# Fitting a nanobody to an acidic face of a sulfurtransferase

A helical surface rich in aspartate and glutamate poses a chemical problem: its charged groups are well hydrated, and any binder that covers them must make up for the water it displaces. The target here, a sulfurtransferase, presents such a surface, with aromatic and basic residues among the acids.

Target sequence: MAIEANGKTFETDEEGYLVNLSEWEPAVAEVMAKEDDLELTDEHWDIINFLREYYEEYQIAPAVRVLTKAVGKKLGKEKGNSKYLYALFPYGPGKQACRFAGLPKPTGCI

Starting nanobody: QVQLQESGGGLVQAGGSLRLSCAASGNISLSWRMGWYRQAPGKEREFVAAITWRGRTKYADSVKGRFTISRDNAKNTVYLQMNSLKPEDTAVYYCASSYGRYWGQGTQVTVSS

Backbone model:
């Protein structure tokens, strides 16, 4: 499978994850979100940016509980909760947000 | 929406030093990872250095040991200390946020031989 962004072709697997994670750029997230009928707001980008920073540091995709706690710590409790995250990522703040962030498919995440 | 303002560019002799600054304003929560890129005339924009919110750094091979990226989270400012400058470092230097989602206008660095 593939997606098109910025005049480039990005290979994706059958579940929509990037095959070549190092090729990720912000436009990929926008295209993936549009395919899910989502418009990425600054609030979405807060989560995507955290996920990429976390992956760069730890080389693993964080579990939803880890994401929730870290968001609460940096951005406040009103954003560090499951209700807020599922409102942003209805198909799952772990799986959907990791896919947009160009991270590997999370195991055990919802 | 993050606004990025670069400063500190100029003309310098080979072997000299410059320090670039990039001040972020607006929705600064979007400045988790900041970076520097550069573009020489007739060439593609290339990665120079990046720093995460927690301070982990990454450098292009061509600048390792000569350039140091740092940040002051209290001032929402990122710095690029450039030492041992070479004519090959001549380029417009761009500050970027959110992995290149937001860019500054660029600052010219010219290294004379």
């Amino acid at each position: 499978m593939a997606i098109e962004a910025n005049g480039k072709t990005f290979e994706t697997d059958e579940e929509g994850y990037l095959v070549n994670l190092s090729e990720w750029e912000p436009a990929v997230a926008e295209v993936m979100a549009k395919e899910d009928d989502l418009e990425l707001t600054d609030e979405h980008w807060d989560i995507i940016n955290f996920l990429r920073e976390y992956y760069e540091e730890y080389q693993i995709a964080p579990a939803v509980r880890v994401l929730t706690k870290a968001v609460g710590k940096k951005l406040g409790k009103e954003k560090g909760n499951s209700k807020y995250l599922y409102a942003l990522f209805p198909y799952g703040p772990g799986k959907q947000a990791c896919r947009f962030a160009g991270l590997p498919k999370p195991t055990g995440c919802i | 929406q993050v606004q990025l303002q670069e400063s500190g560019g100029g003309l310098v002799q080979a072997g000299g030093s410059l320090r670039l600054s990039c001040a972020a304003s607006g929705n600064i929560s979007l400045s988790w990872r900041m970076g520097w890129y550069r573009q020489a005339p007739g060439k593609e924009r290339e990665f120079v250095a990046a720093i995460t919110w927690r301070g982990r750094t990454k450098y292009a091979d061509s600048v390792k040991g000569r350039f140091t990226i740092s940040r002051d989270n209290a001032k929402n400012t990122v710095y690029l200390q450039m030492n041992s400058l070479k004519p090959e470092d001549t380029a417009v230097y761009y500050c970027a946020s959110s992995y290149g989602r937001y860019w500054g206008q660029g600052t010219q660095v010219t290294v004379s031989s």

All structures and effects on binding are computed with a model of the interface, not measured. Numbering is sequential along each chain and follows no antibody scheme. Each candidate is made from, and compared with, the parent sequence, meaning the best design so far.

## CDR2 and CDR1 along the acidic helix

What does W53S/T57I do in CDR2? By the model, it makes the nanobody far more likely to bind, and this candidate becomes the parent sequence. Serine gives up tryptophan's packing against target K74 but adds a side-chain hydrogen bond to target E53, keeping the backbone one. Binder R33 also gains contacts with that glutamate. Binder position 57 has no steady contact before or after, so S53 is the likelier cause, though neither change is tested alone.

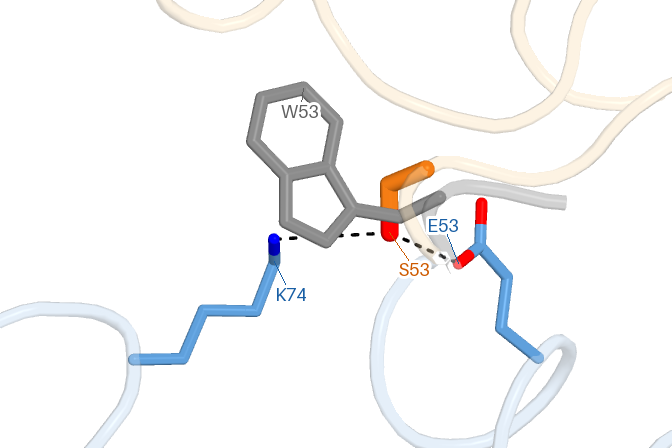
W53S near target E53 and K74, with the old side chain gray, the new one orange and target residues blue. The close-ups each come from a single predicted structure, whose polar contacts are dashed; a bond that most other predictions lack is treated as absent in the text.

How does W32S/R33K fare in CDR1? Predicted binding becomes far less likely. Binder W32 lies against target D46, N49, F50 and K74, whereas serine only grazes the surface. Lysine preserves the salt bridge to target E56, which suggests, without proving, that the missing ring is the larger loss.

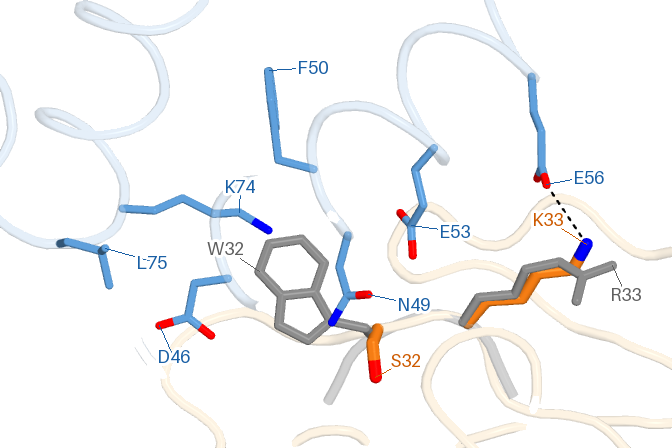
W32S/R33K among target D46, N49, F50, E56 and K74.

What about W32K alone? The model finds this candidate much less likely to bind. Lysine forms a salt bridge with target D46 but loses the packing on N49, F50 and K74. A complementary charge apparently cannot replace a broad aromatic surface.

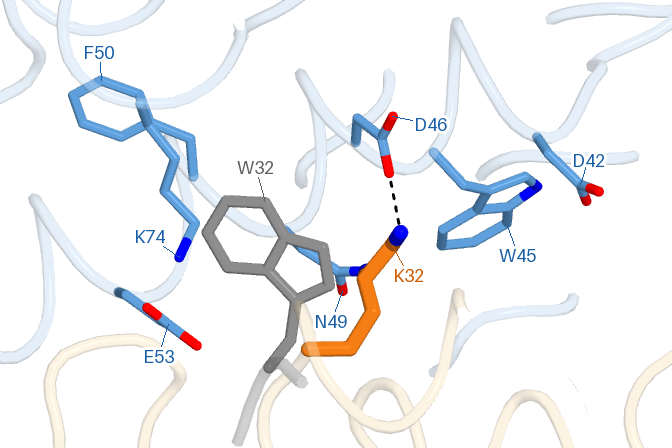
W32K beside target D46, N49, F50 and K74.

## CDR3 near target P26, with a CDR1 position

What follows from S29V/G100S? The candidate is less likely to bind, by the model. Binder position 29 still has no steady contact, and position 100 still just brushes target P26. Binder R33 loses its packing on target E53, but contacts at the changed positions do not explain the decline.

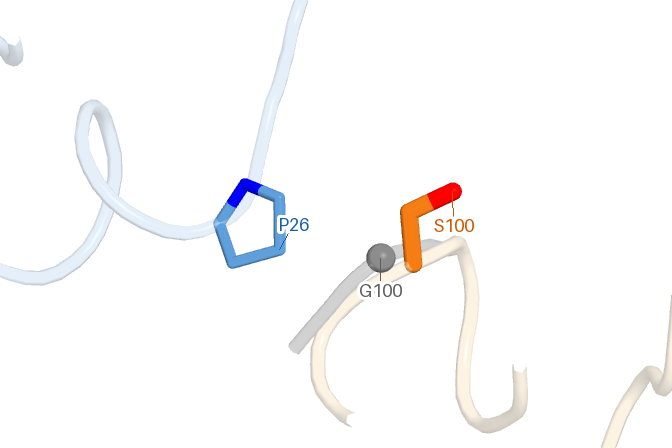
G100S next to target P26.

How does the interface respond to R101Q? Modelled binding becomes far less likely. Binder R101 rests on target P26 and W45 and forms a salt bridge with D42. Glutamine is shorter and neutral, so it may serve neither role, but there is no reliable pose to confirm this.

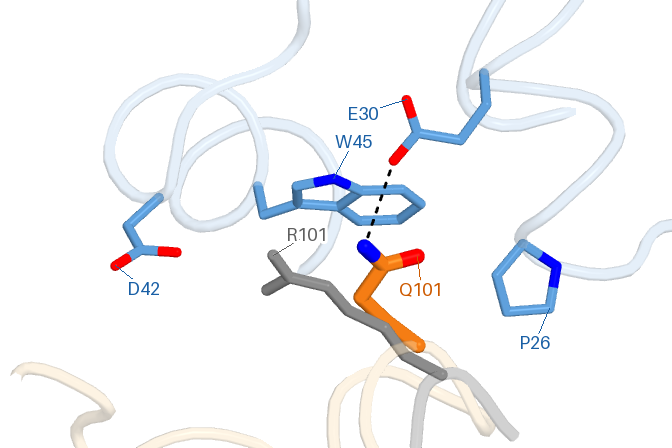
R101Q with target P26, D42 and W45.

## The loops around target E53 and E56

What happens with S53R? The nanobody is far less likely to bind, by the model, and its placement is uncertain. The parent's serine hydrogen-bonds to target E53. Arginine could in principle pair with that acid, but may be too bulky or too near target K74.

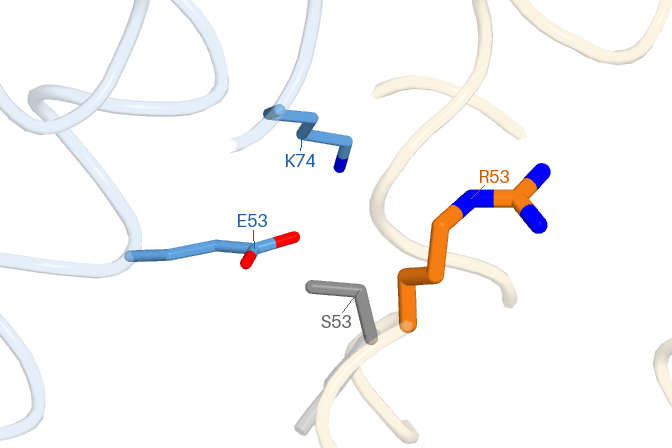
S53R near target E53 and K74.

What is the effect of S29G/R33K? The predicted chance of binding falls sharply. Glycine makes only glancing contact, and lysine keeps the bonds to target E53 and E56. Binder L30 gains packing, but W32 loses its hold on target D46 and N49. The loop may settle differently, through either change or both.

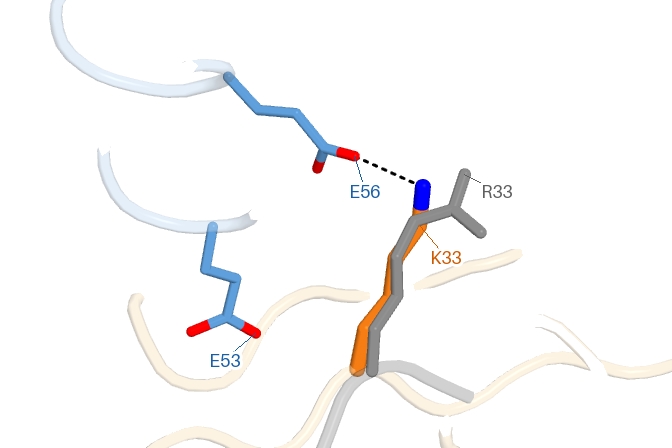
R33K beside target E53 and E56.

How does Y99I play out in CDR3? It leaves the nanobody much less likely to bind in the model. Tyrosine packs against target W24 and R52 and hydrogen-bonds to E56 and the E53 backbone. Isoleucine lacks both ring and hydroxyl, a plausible explanation, although its own contacts cannot be assigned confidently.

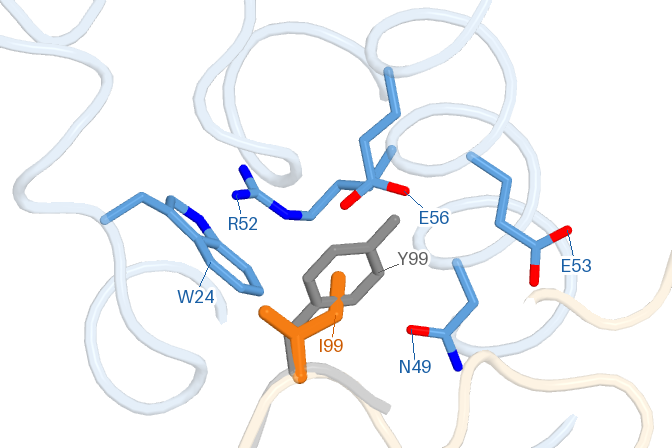
Y99I among target W24, R52, E53 and E56.

What does the charge reversal R33E do? Binding is predicted to be far less likely. Arginine contacts target E53 and forms a salt bridge with E56, while glutamate holds no steady contact. Repulsion from those two acids is the probable reason.

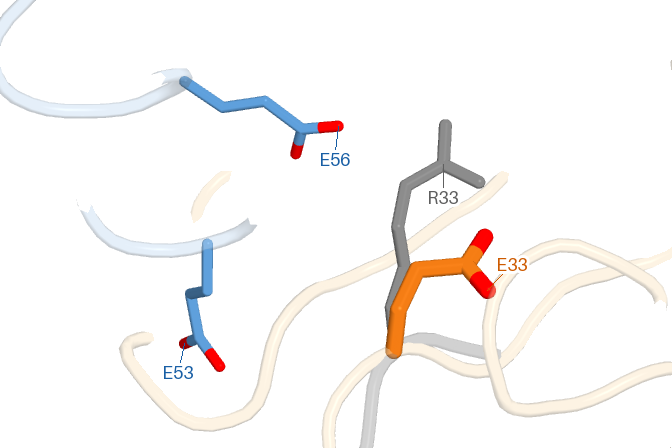
R33E near target E53 and E56.

Where does T52S/S53F leave the design? By the model, it is far less likely to bind. Binder S52 still packs on target E53, but F53 keeps only the backbone hydrogen bond to it. Alongside the tryptophan and arginine results, this suggests that binder position 53 prefers a small polar residue, though T52S may share the cost.

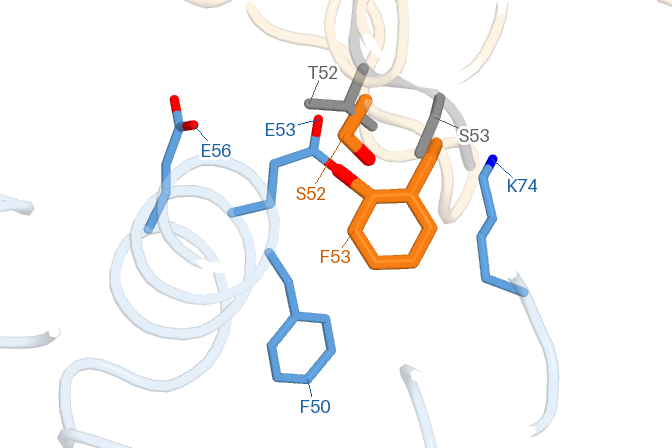
T52S/S53F with target F50, E53, E56 and K74.

And what of Y99R? The model rates it far less likely to bind and yields no dependable pose. Arginine offers a positive charge near target E56 but removes the ring that meets target W24 and R52. Since isoleucine also fares poorly, the site seems to favor tyrosine's combination of flat shape and hydrogen bonding.

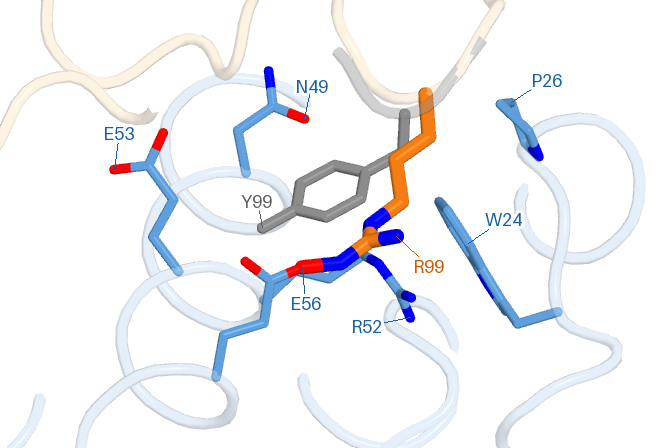
Y99R among target W24, R52, E53 and E56.

## The ends and middle of the acidic helix

What comes of S29R/R56Y? This candidate is more likely to bind, by the model, and becomes the parent sequence. Where serine had no steady contact, R29 forms salt bridges with target D42, E43 and D46, despite the like charge of K79 nearby. Binder Y56 packs on target E56 as well as E57. Both changes plausibly help, and their shares cannot be separated.

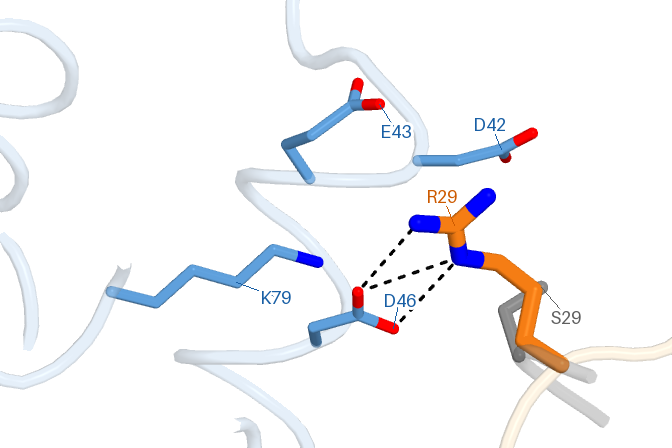
S29R beside target D42, E43, D46 and K79.

How does T52A compare with this parent? It is far less likely to bind, according to the model. Alanine still touches target E53, but binder R54 loses its hydrogen bond to target Y58, and binder R29 its salt bridge to target E43. Threonine's branched side chain may support the loop's shape; the local contact alone does not explain so large a drop.

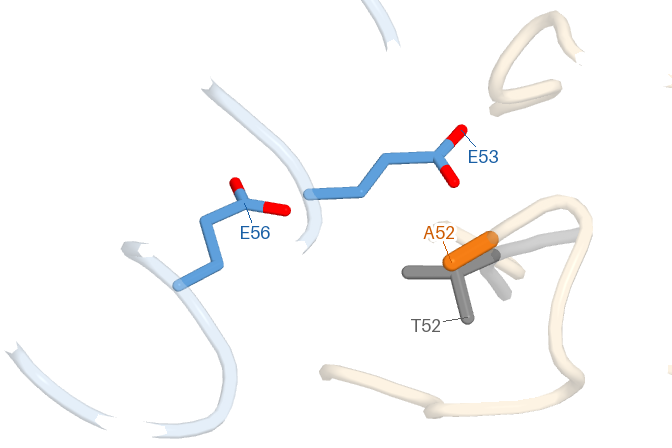
T52A near target E53 and E56.

What does R54K do? The modelled likelihood of binding goes down. Lysine retains both the salt bridge to target E57 and the hydrogen bond to Y58, so the contacts leave the preference for arginine unexplained.

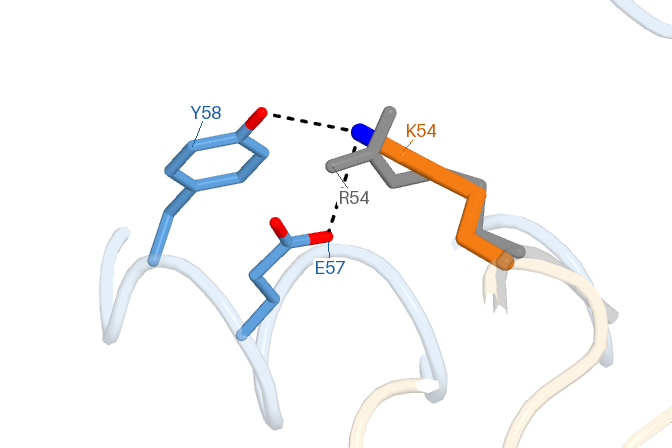
R54K beside target E57 and Y58.

What results from R33E/Y56R? The model makes binding much less likely. The restored R56 packs on the same target residues as tyrosine, while E33 loses the salt bridge to target E56, and binder W32 loses packing on target D46 and F50. Given its effect alone, R33E probably accounts for much of the decline.

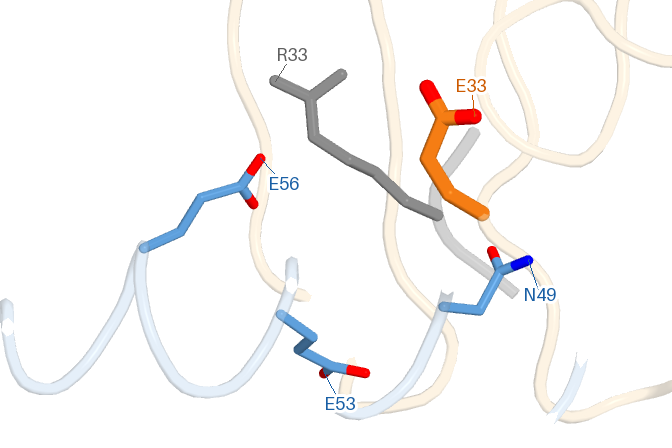
R33E with target N49, E53 and E56.

What if the pair is R33E/T52S? This too is far less likely to bind, by the model. Both new residues touch target E53, but the salt bridge to E56 disappears, as do hydrogen bonds elsewhere to target D42, D46 and Y58. Charge reversal is again a likely cause, and T52S may add to it.

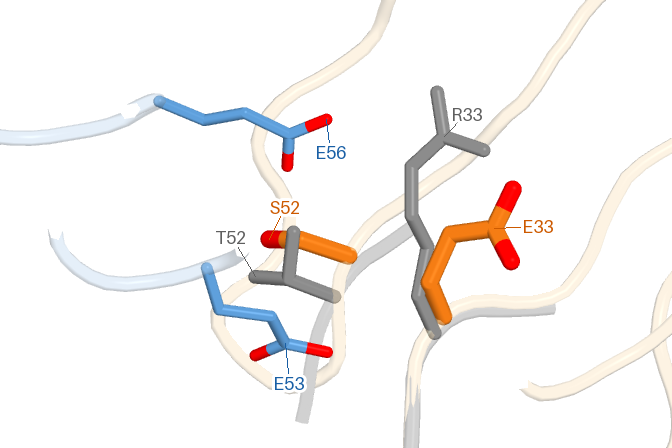
R33E/T52S near target E53 and E56.

How does S98Q fare in CDR3? Predicted binding becomes more likely, and the change joins the parent sequence. Glutamine keeps the hydrogen bond that serine makes to target N49 and also packs against that residue. Its extra length appears to fill space without sacrificing the polar contact.

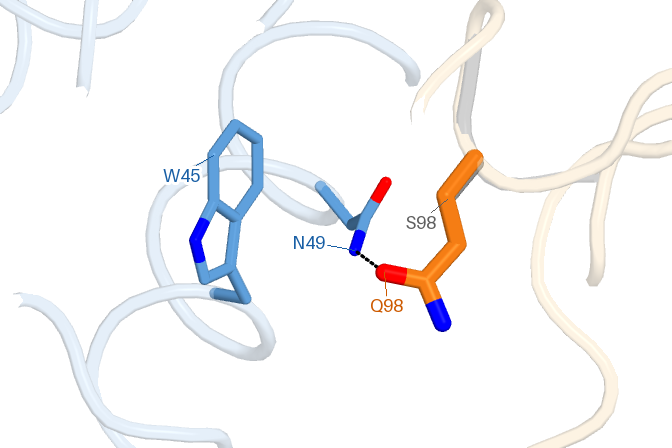
S98Q beside target W45 and N49.

What does R54Y/Y56D bring to CDR2? In the model, the candidate is far less likely to bind. Binder Y54 packs on target F50, E53 and K74 but gives up arginine's bonds to E57 and Y58, while binder D56 brings a negative charge close to target E57. Trading attraction for repulsion probably outweighs the new packing, though neither change is isolated.

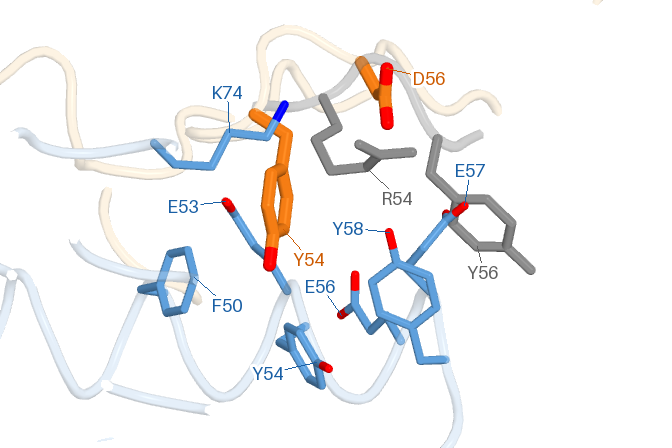
R54Y/Y56D among target F50, E53, E57, Y58 and K74.

## The whole interface

The best design carries S29R/W53S/R56Y/T57I/S98Q. By the model, it is far more likely to bind than the starting nanobody, and its interface is predicted with confidence.

Final nanobody: QVQLQESGGGLVQAGGSLRLSCAASGNIRLSWRMGWYRQAPGKEREFVAAITSRGYIKYADSVKGRFTISRDNAKNTVYLQMNSLKPEDTAVYYCASQYGRYWGQGTQVTVSS

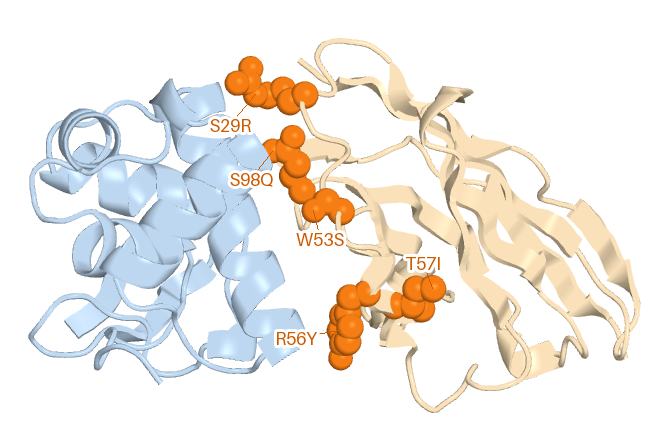
The final complex, with the target pale blue, the binder pale orange and side chains that differ from the start as orange spheres.

The predictions favor arginines placed against particular target acids: binder R29 at E43 and D46, R33 at E56, R54 at E57, and R101 at D42. They also favor aromatic packing, with binder W32 across target N49 and F50, and Y99 against target W24 and R52. Around these, the preferred binder has threonine at 52, a small hydrogen-bonding residue at 53 and glutamine at 98, and it accommodates tyrosine at 56.

The predictions disfavor acidic residues facing target E53, E56 and E57, bulk at binder position 53, and loss of the rings at 32 or 99. Even on this acidic face, added positive charge is expected to help only where it reaches a partner without displacing a better-fitting side chain.